Substitutions in a nanobody against a Nudix hydrolase domain

The target was a Nudix hydrolase domain-containing protein from Caudoviricetes.

Target sequence: MMINVSLSAKLPHEKKPRKQSGVIPYRKKKDGTIELLLIRTTHAGNWGLPKGGVEPGMTPLDSALKEAMEEAGVLGKPKDFVDIMRYVKGKTGREQHVEWFIMKVKTMLTEYDEALTRERKWFKSDKALRKLDKKLRPIVEQALDIIDSYGV

Starting nanobody, numbered sequentially along the chain: QVQLQESGGGLVQAGDSLRLSCTTSGSTFGVSQIGWFRQAPGEEREFGASITRSGTTYYADSVKGRFTISRDNAKNTVYLQMNSLKAEDTAVYYCAANVLDEEDPGNNTIYWGQGTQVTVSS

In silico complex, binder last:
């Protein structure tokens, strides 16, 4: 019976899901208001969050913090893991698995790698949900529920 | 607000060098980083190189080793020296500036020049 050979005969160019990680950067204002830092490419117009591929030898959390610094110019305290977001990248058809972590922003850098390729902006949480790329809304809603629990 | 004017584009042969200039004027408060992007017909605008207020430089892998970004503060000008040019370097080159918001420096805005054409013939 060649059943294992049949399973191994799946498309040889099909790749494992790409592992990514990212952060949901927040700050808490003196009046208790929660704001999220969103970024966008200067050409795309959609607001998103810092994320990227997890490099070999690096934990997903460390990779996400590195992406936050490079893409958004922010450093901070890592908080809870939120969840894994799954989607198929339209250009390649490759499945993407993104681990999301909350990060409390402590430092805003004025000079950083992607300062010219990405705009960054603070939004109040309700406005952030309206501005985000639609696929990010569920994970950010989960994150905001968690962030709200920090204040108790 | 900041105004950016590119110059120095033109037609050159593969292997040649060319220097682009970006002169800044107007309100320069909050300008933290200036750099160069390029866009070939039908393609997305691509980052090339940037230089920060403190002098740190960043390069895309595609131009590393061939392009050098520098500045002359006395002339309010940032330069892109492009060496060993290839046909694939043909594009409109745009200067860009990252400007931090005066009231909330955590926010930024990117301002763009009008672009200068660089054409590299084989």
């Amino acid at each position: 019976m060649m059943i294992n050979v049949s399973l191994s005969a799946k498309l040889p160019h099909e790749k494992k899901p790409r592992k990514q990680s990212g952060v949901i950067p927040y700050r808490k204002k003196k009046d208790g208001t929660i704001e999220l830092l969103l970024i966008r490419t200067t050409h795309a117009g959609n607001w998103g969050l810092p994320k990227g591929g997890v490099e070999p030898g690096m934990t997903p959390l460390d990779s996400a913090l590195k992406e936050a610094m490079e893409e958004a110019g922010v450093l901070g305290k890592p908080k809870d893991f939120v969840d894994i977001m799954r989607y198929v990248k339209g250009k390649t058809g490759r499945e993407q698995h993104v681990e999301w972590f909350i990060m409390k922003v402590k430092t805003m850098l004025t000079e950083y790698d992607e300062a010219l390729t990405r705009e960054r902006k603070w939004f109040k949480s309700d406005k952030a949900l309206r501005k985000l790329d639609k696929k990010l809304r569920p994970i950010v809603e989960q994150a905001l529920d968690i962030i709200d629990s920090y204040g108790v | 607000q900041v105004q950016l004017q590119e110059s120095g584009g033109g037609l050159v042969q593969a292997g040649d060098s060319l220097r682009l200039s970006c002169t800044t004027s107007g309100s320069t408060f909050g300008v933290s980083q200036i750099g160069w992007f390029r866009q070939a017909p039908g393609e997305e605008r691509e980052f090339g190189a940037s230089i920060t207020r403190s002098g740190t430089t960043y390069y895309a892998d595609s131009v590393k080793g061939r392009f050098t970004i520098s500045r002359d503060n006395a002339k309010n000008t940032v330069y892109l020296q492009m060496n060993s040019l290839k046909a694939e370097d043909t594009a409109v080159y745009y200067c860009a500036a990252n400007v931090l918001d005066e009231e909330d420096p955590g926010n930024n805005t990117i301002y763009w020049g009008q672009g200068t054409q660089v054409t590299v013939s084989s």

All structures and changes in binding described here were predicted by computation, and none was observed experimentally.

With Gly35His in CDR1, the modelled interface deteriorated sharply. Glycine had only grazed target Leu116, and histidine left no reliable binding pose, possibly because there was no room for a ring. The starting design remained the template, meaning the running best against which each new design was compared.

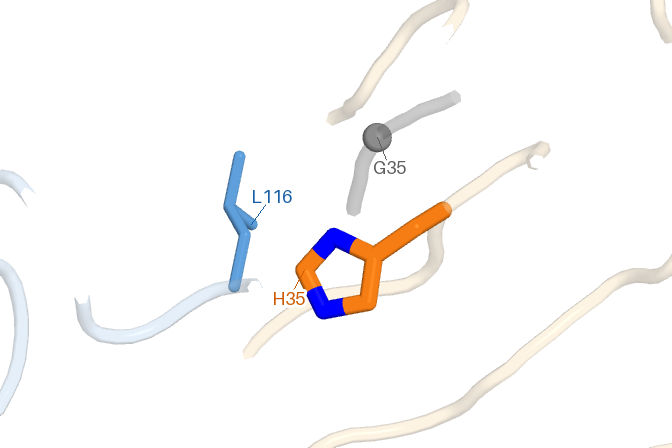
Gly35His beside target Leu116, with the old residue in gray, the new one in orange and the target in blue. Only one of the repeated predictions is pictured each time, with dashes for its possible hydrogen bonds; some don't hold up in repeat predictions, and the text doesn't count them.

Ser32Gly + Asn107Ser made the modelled interface deteriorate. In CDR1, glycine gave up the serine's hydrogen bond to the target Thr110 backbone, while in CDR3, Ser107 kept the asparagine's contacts with target Lys121 and Trp122. Binder Phe47 and Tyr58 also lost packing on target Thr117 and Asp113, respectively. The missing hydroxyl was a plausible cause, though not tested alone.

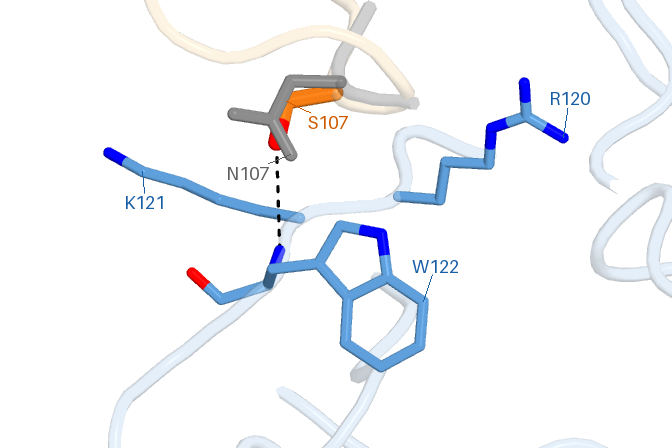
Asn107Ser with target Arg120, Lys121 and Trp122.

Ile110Leu, in CDR3, caused the modelled interface to deteriorate. Leucine still packed against target Leu116 and Glu119 but no longer against Thr42. Since the two side chains are the same size, isoleucine's branch next to the backbone probably fitted this spot better.

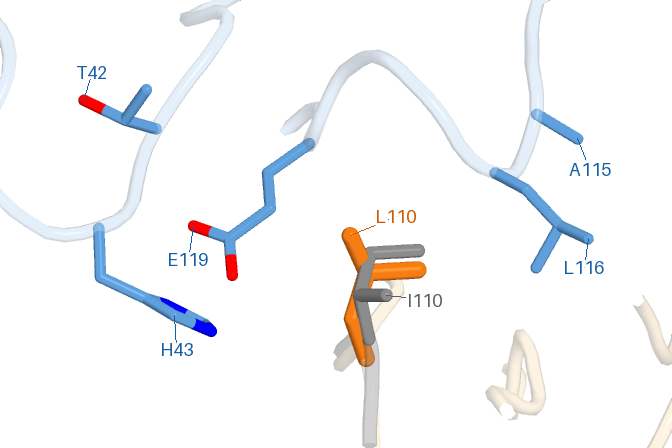
Ile110Leu among target Thr42, Leu116 and Glu119.

For Tyr58Trp + Ile110Met, the modelled interface deteriorated. Tryptophan in CDR2 preserved the packing on target Tyr112 and Asp113, and binder Ser50 gained contact with target Leu116. Unbranched methionine, however, kept Leu116 while losing target Thr42 and Glu119. That fitted a preference for early branching, although the tryptophan may have contributed.

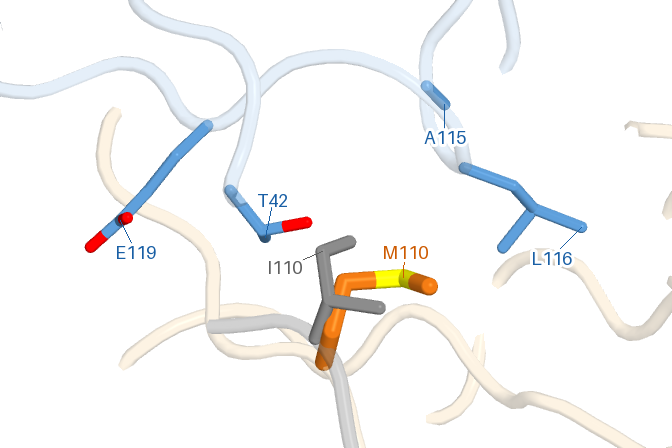
Ile110Met near target Thr42, Leu116 and Glu119.

Ser54Trp + Tyr58Phe, both in CDR2, brought a severe deterioration of the modelled interface. Ser54 had hydrogen bonded to target Glu111 through both backbone and side chain, and Tyr58 had rested on target Tyr112 and Asp113. No dependable pose remained. Putting a bulky indole at a small polar site seemed the more disruptive change, but the effects were not separated.

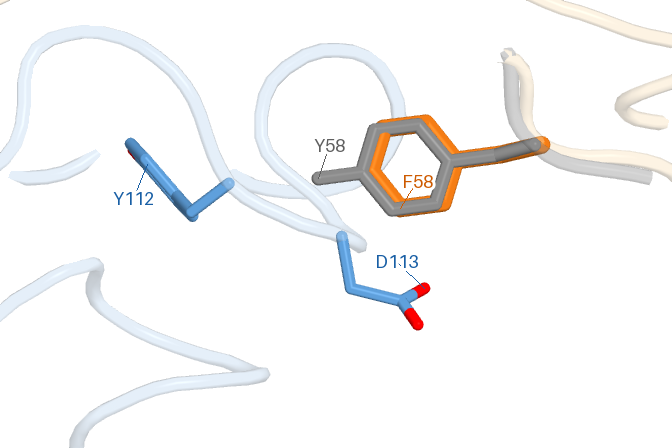
Tyr58Phe beside target Tyr112 and Asp113.

With Ser32Thr + Asp104Glu, the modelled interface improved. Threonine kept the hydrogen bond to the target Thr110 backbone and added packing on that residue. In CDR3, the longer glutamate kept the salt bridge to target Arg27 and also reached target Trp122, while binder Asn108 picked up contact with target Glu119. Each substitution preserved a polar interaction while adding a carbon, so either could have helped. This design became the template.

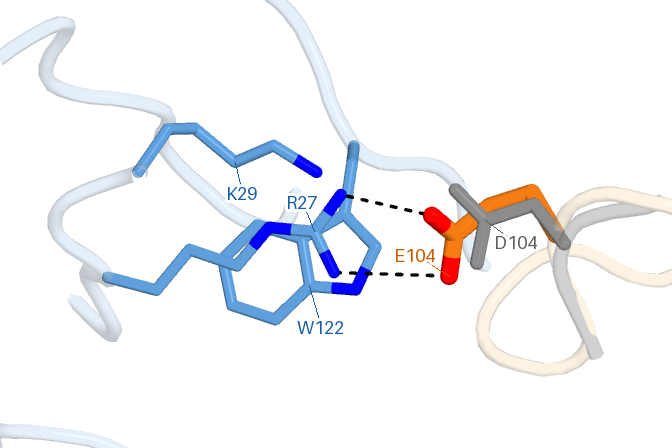
Asp104Glu with target Arg27, Lys29 and Trp122.

Asn98Phe + Ile110Leu, both in CDR3, made the modelled interface deteriorate drastically. Asn98 had packed on target Ala115, and Ile110 on target Thr42, Leu116 and Glu119, but the new design had no trustworthy pose. Leucine alone had been less damaging on the earlier template, suggesting that the large phenyl ring added to the trouble.

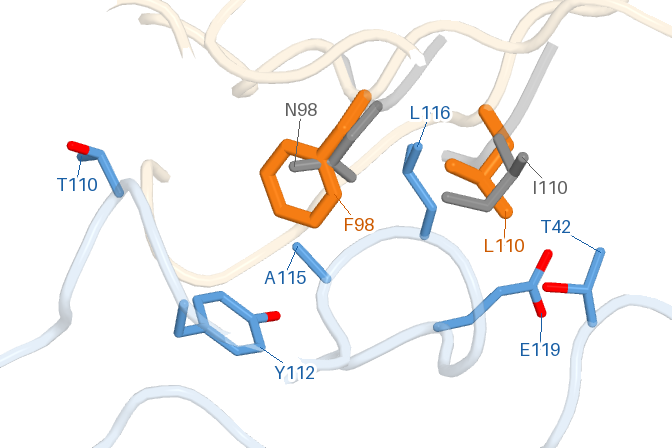
Asn98Phe + Ile110Leu near target Thr42, Ala115, Leu116 and Glu119.

Ile34Asn + Asn107Trp led to a large deterioration in the modelled interface. Position 34, in CDR1, hardly met target Leu116 before or after. Trp107 stayed on target Lys121 but lost the hydrogen bond to the Trp122 backbone. Binder Asn108 lost its backbone pairing with target Arg120 and packing on Glu119, and binder Glu104 left target Trp122. The indole may have displaced CDR3, and a polar residue at the normally inward-facing position 34 may have unsettled the fold.

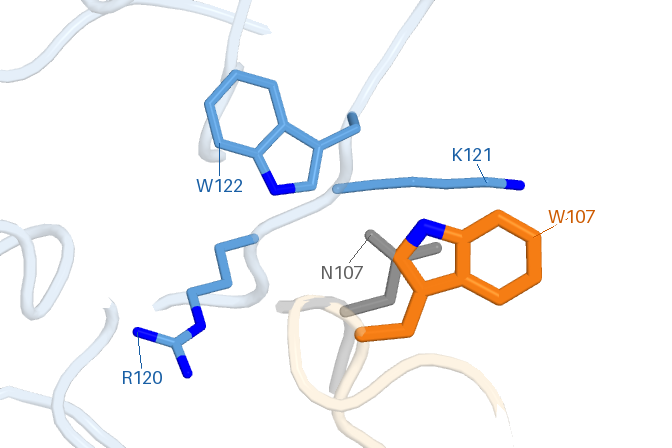
Asn107Trp against target Arg120, Lys121 and Trp122.

When Gly106Glu was made in CDR3, the modelled interface deteriorated. Glutamate kept the backbone hydrogen bond to target Arg120, packed on target Met108 and Trp122, and formed a salt bridge with Arg27. Binder Ile110 also gained a backbone hydrogen bond to target Glu119. However, binder Glu104 lost both Arg27 and Trp122, so the new acid apparently took over its neighbor's partners.

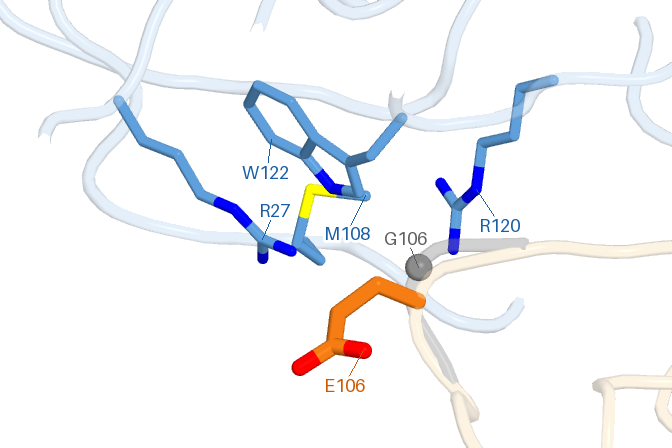
Gly106Glu among target Arg27, Met108, Arg120 and Trp122.

Ile34Val + Asn107Asp saw the modelled interface deteriorate. Valine remained at the fringe of target Leu116, and aspartate retained the packing on target Lys121 and the hydrogen bond to the Trp122 backbone. These unchanged contacts did not explain the result.

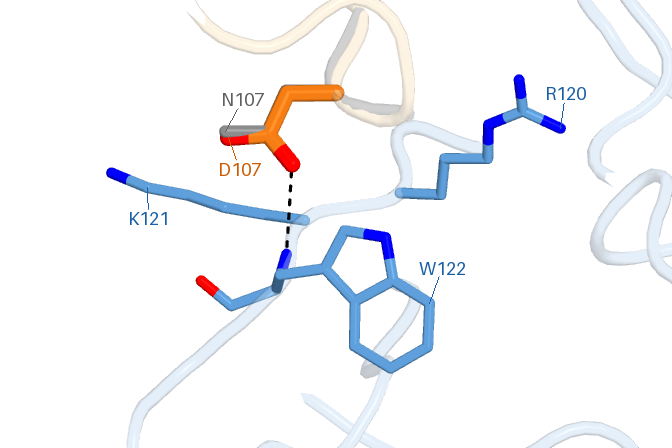
Asn107Asp alongside target Arg120, Lys121 and Trp122.

With Gly106Ala, the modelled interface deteriorated. Alanine held the backbone hydrogen bond to target Arg120 and added packing on target Met108 and Trp122. Meanwhile, binder Glu104 lost Trp122, and binder Asn108 lost its contact with target Glu119 and backbone pairing with Arg120. As with glutamate, a side chain here gained contacts at its neighbors' expense, suggesting that the loop needed glycine's small size or flexibility.

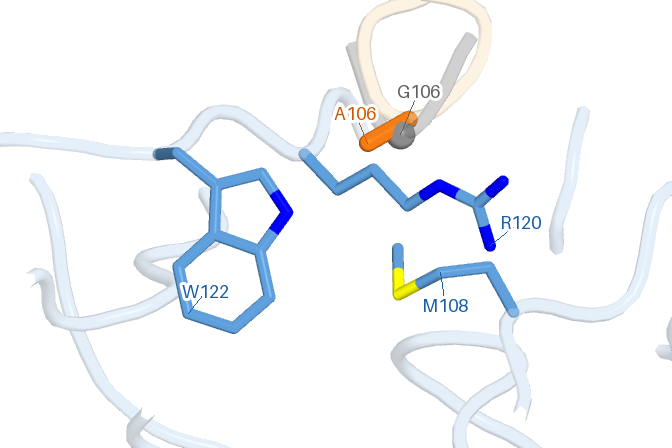
Gly106Ala next to target Met108, Arg120 and Trp122.

Ser54Thr + Ala96Gly resulted in a deterioration of the modelled interface. Threonine kept serine's hydrogen bonds to target Glu111 and added packing there, while position 96, in CDR3, still only brushed target Leu116. The contacts offered no clear reason, though glycine might have loosened the base of the loop.

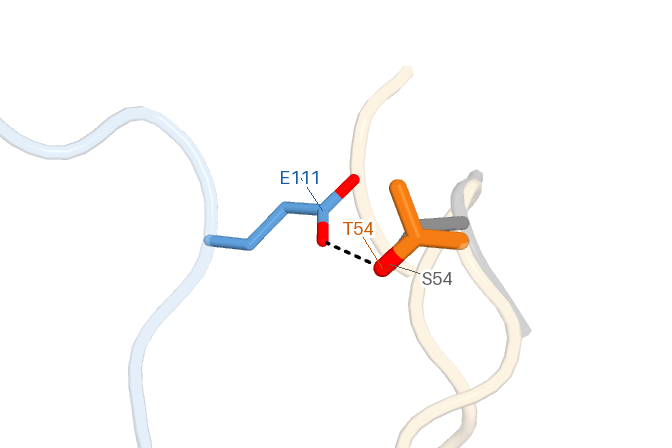
Ser54Thr at target Glu111.

On introducing Ser54Pro + Tyr58Phe, the modelled interface deteriorated. Proline, which has neither a backbone NH nor a hydroxyl, merely packed against target Glu111, and binder Thr52 and Arg53 lost their hydrogen bonds to it too. Phe58 kept target Asp113 but lost Tyr112, and binder Gln33 left target Leu116. Losing the network around the carboxylate was the likeliest cause, although the phenylalanine could have shared responsibility.

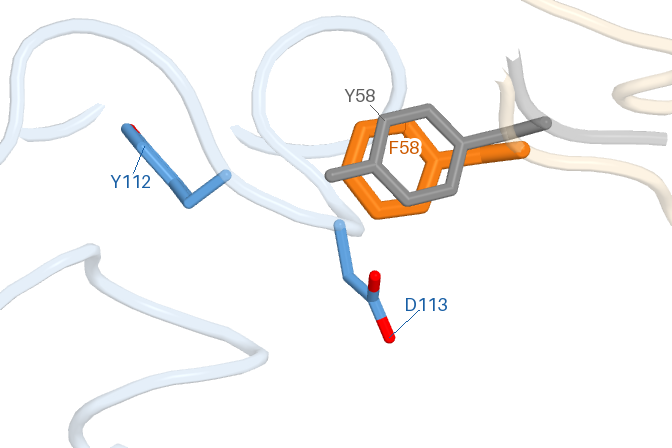
Tyr58Phe by target Tyr112 and Asp113.

Asn108Thr, in CDR3, improved the modelled interface. Threonine retained the hydrogen bonds to the target Arg120 backbone and packed on Arg120 instead of Glu119. Binder Ile110 gained a backbone hydrogen bond to target Glu119, and framework Trp112 packed on target Thr42. Threonine favors extended backbones, which probably helped CDR3 lie along this target strand. The design was adopted as the template.

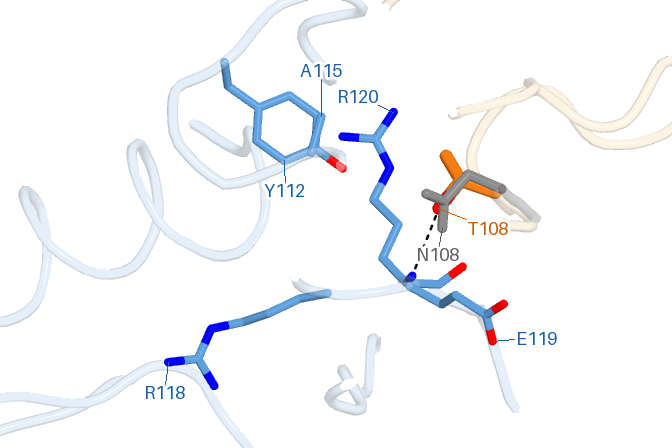
Asn108Thr along target Arg118, Glu119 and Arg120.

Thr52Lys + Ala96Tyr made the modelled interface deteriorate heavily. In CDR2, lysine replaced threonine's hydrogen bond and packing on target Glu111 with a salt bridge. Tyr96 hydrogen bonded to the backbone of target Leu116, and binder Gln33, Tyr58 and Asn98 made new contacts around target Ala115 and Leu116. Yet binder Thr32 lost its hold on target Thr110, and framework Phe37 came off Leu116. The larger side chains seemingly shifted the binder into a poorer fit.

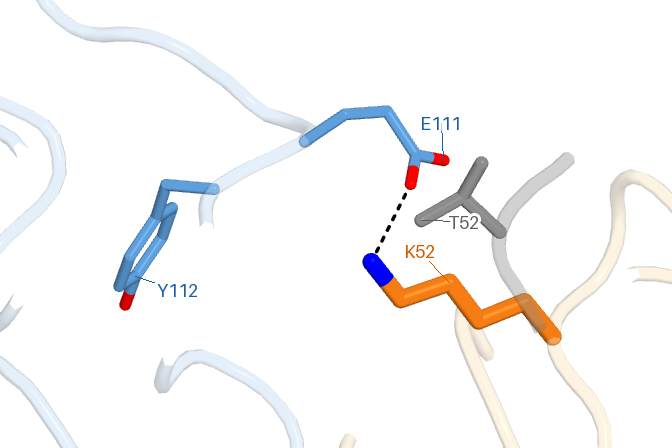
Thr52Lys near target Glu111 and Tyr112.

With Ala96Pro + Ile110Val, the modelled interface improved. Proline packed on target Leu116, which alanine had scarcely reached. Valine shed isoleucine's contacts with target Thr117 and Arg118 but kept Thr42, Leu116 and Glu119, including the backbone hydrogen bond to Glu119. Proline may have filled a small gap while valine preserved the early branch, though neither was tested alone. This design became the template.

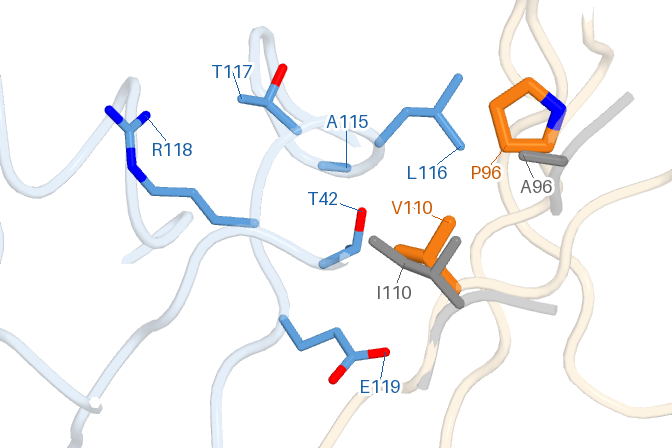
Ala96Pro + Ile110Val around target Thr42, Leu116 and Glu119.

The best design overall therefore carried Ser32Thr + Ala96Pro + Asp104Glu + Asn108Thr + Ile110Val. Its modelled interface was confidently predicted and greatly improved over the starting one.

Final sequence: QVQLQESGGGLVQAGDSLRLSCTTSGSTFGVTQIGWFRQAPGEEREFGASITRSGTTYYADSVKGRFTISRDNAKNTVYLQMNSLKAEDTAVYYCPANVLDEEEPGNTTVYWGQGTQVTVSS

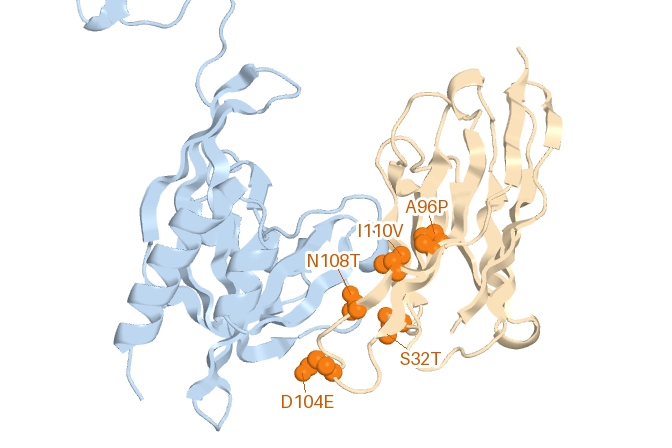
The final complex, with the target in pale blue, the binder in pale orange and the substituted side chains as orange spheres.

The predictions favored close, modestly sized packing around target Leu116, supplied by binder Gln33, Phe37, Pro96 and a beta-branched residue at 110 that also reached target Thr42. Along target Glu119 to Trp122, they favored a CDR3 held by backbone hydrogen bonds, with glycine at 106, asparagine at 107 and threonine at 108, plus an acid at 104 facing target Arg27. The best design also used small hydroxyl side chains at binder 32 for target Thr110 and at 52 and 54 for target Glu111, with Tyr58 lying on target Tyr112 and Asp113.

The predictions disfavored histidine at binder 35, leucine at 110, and alanine or glutamate at 106. Designs with bulky residues at 52, 54, 96, 98 or 107, proline at 54 or methionine at 110 also fared poorly, though always alongside another substitution. In general, this target favored small changes that preserved existing hydrogen bonds over new contacts that displaced old ones.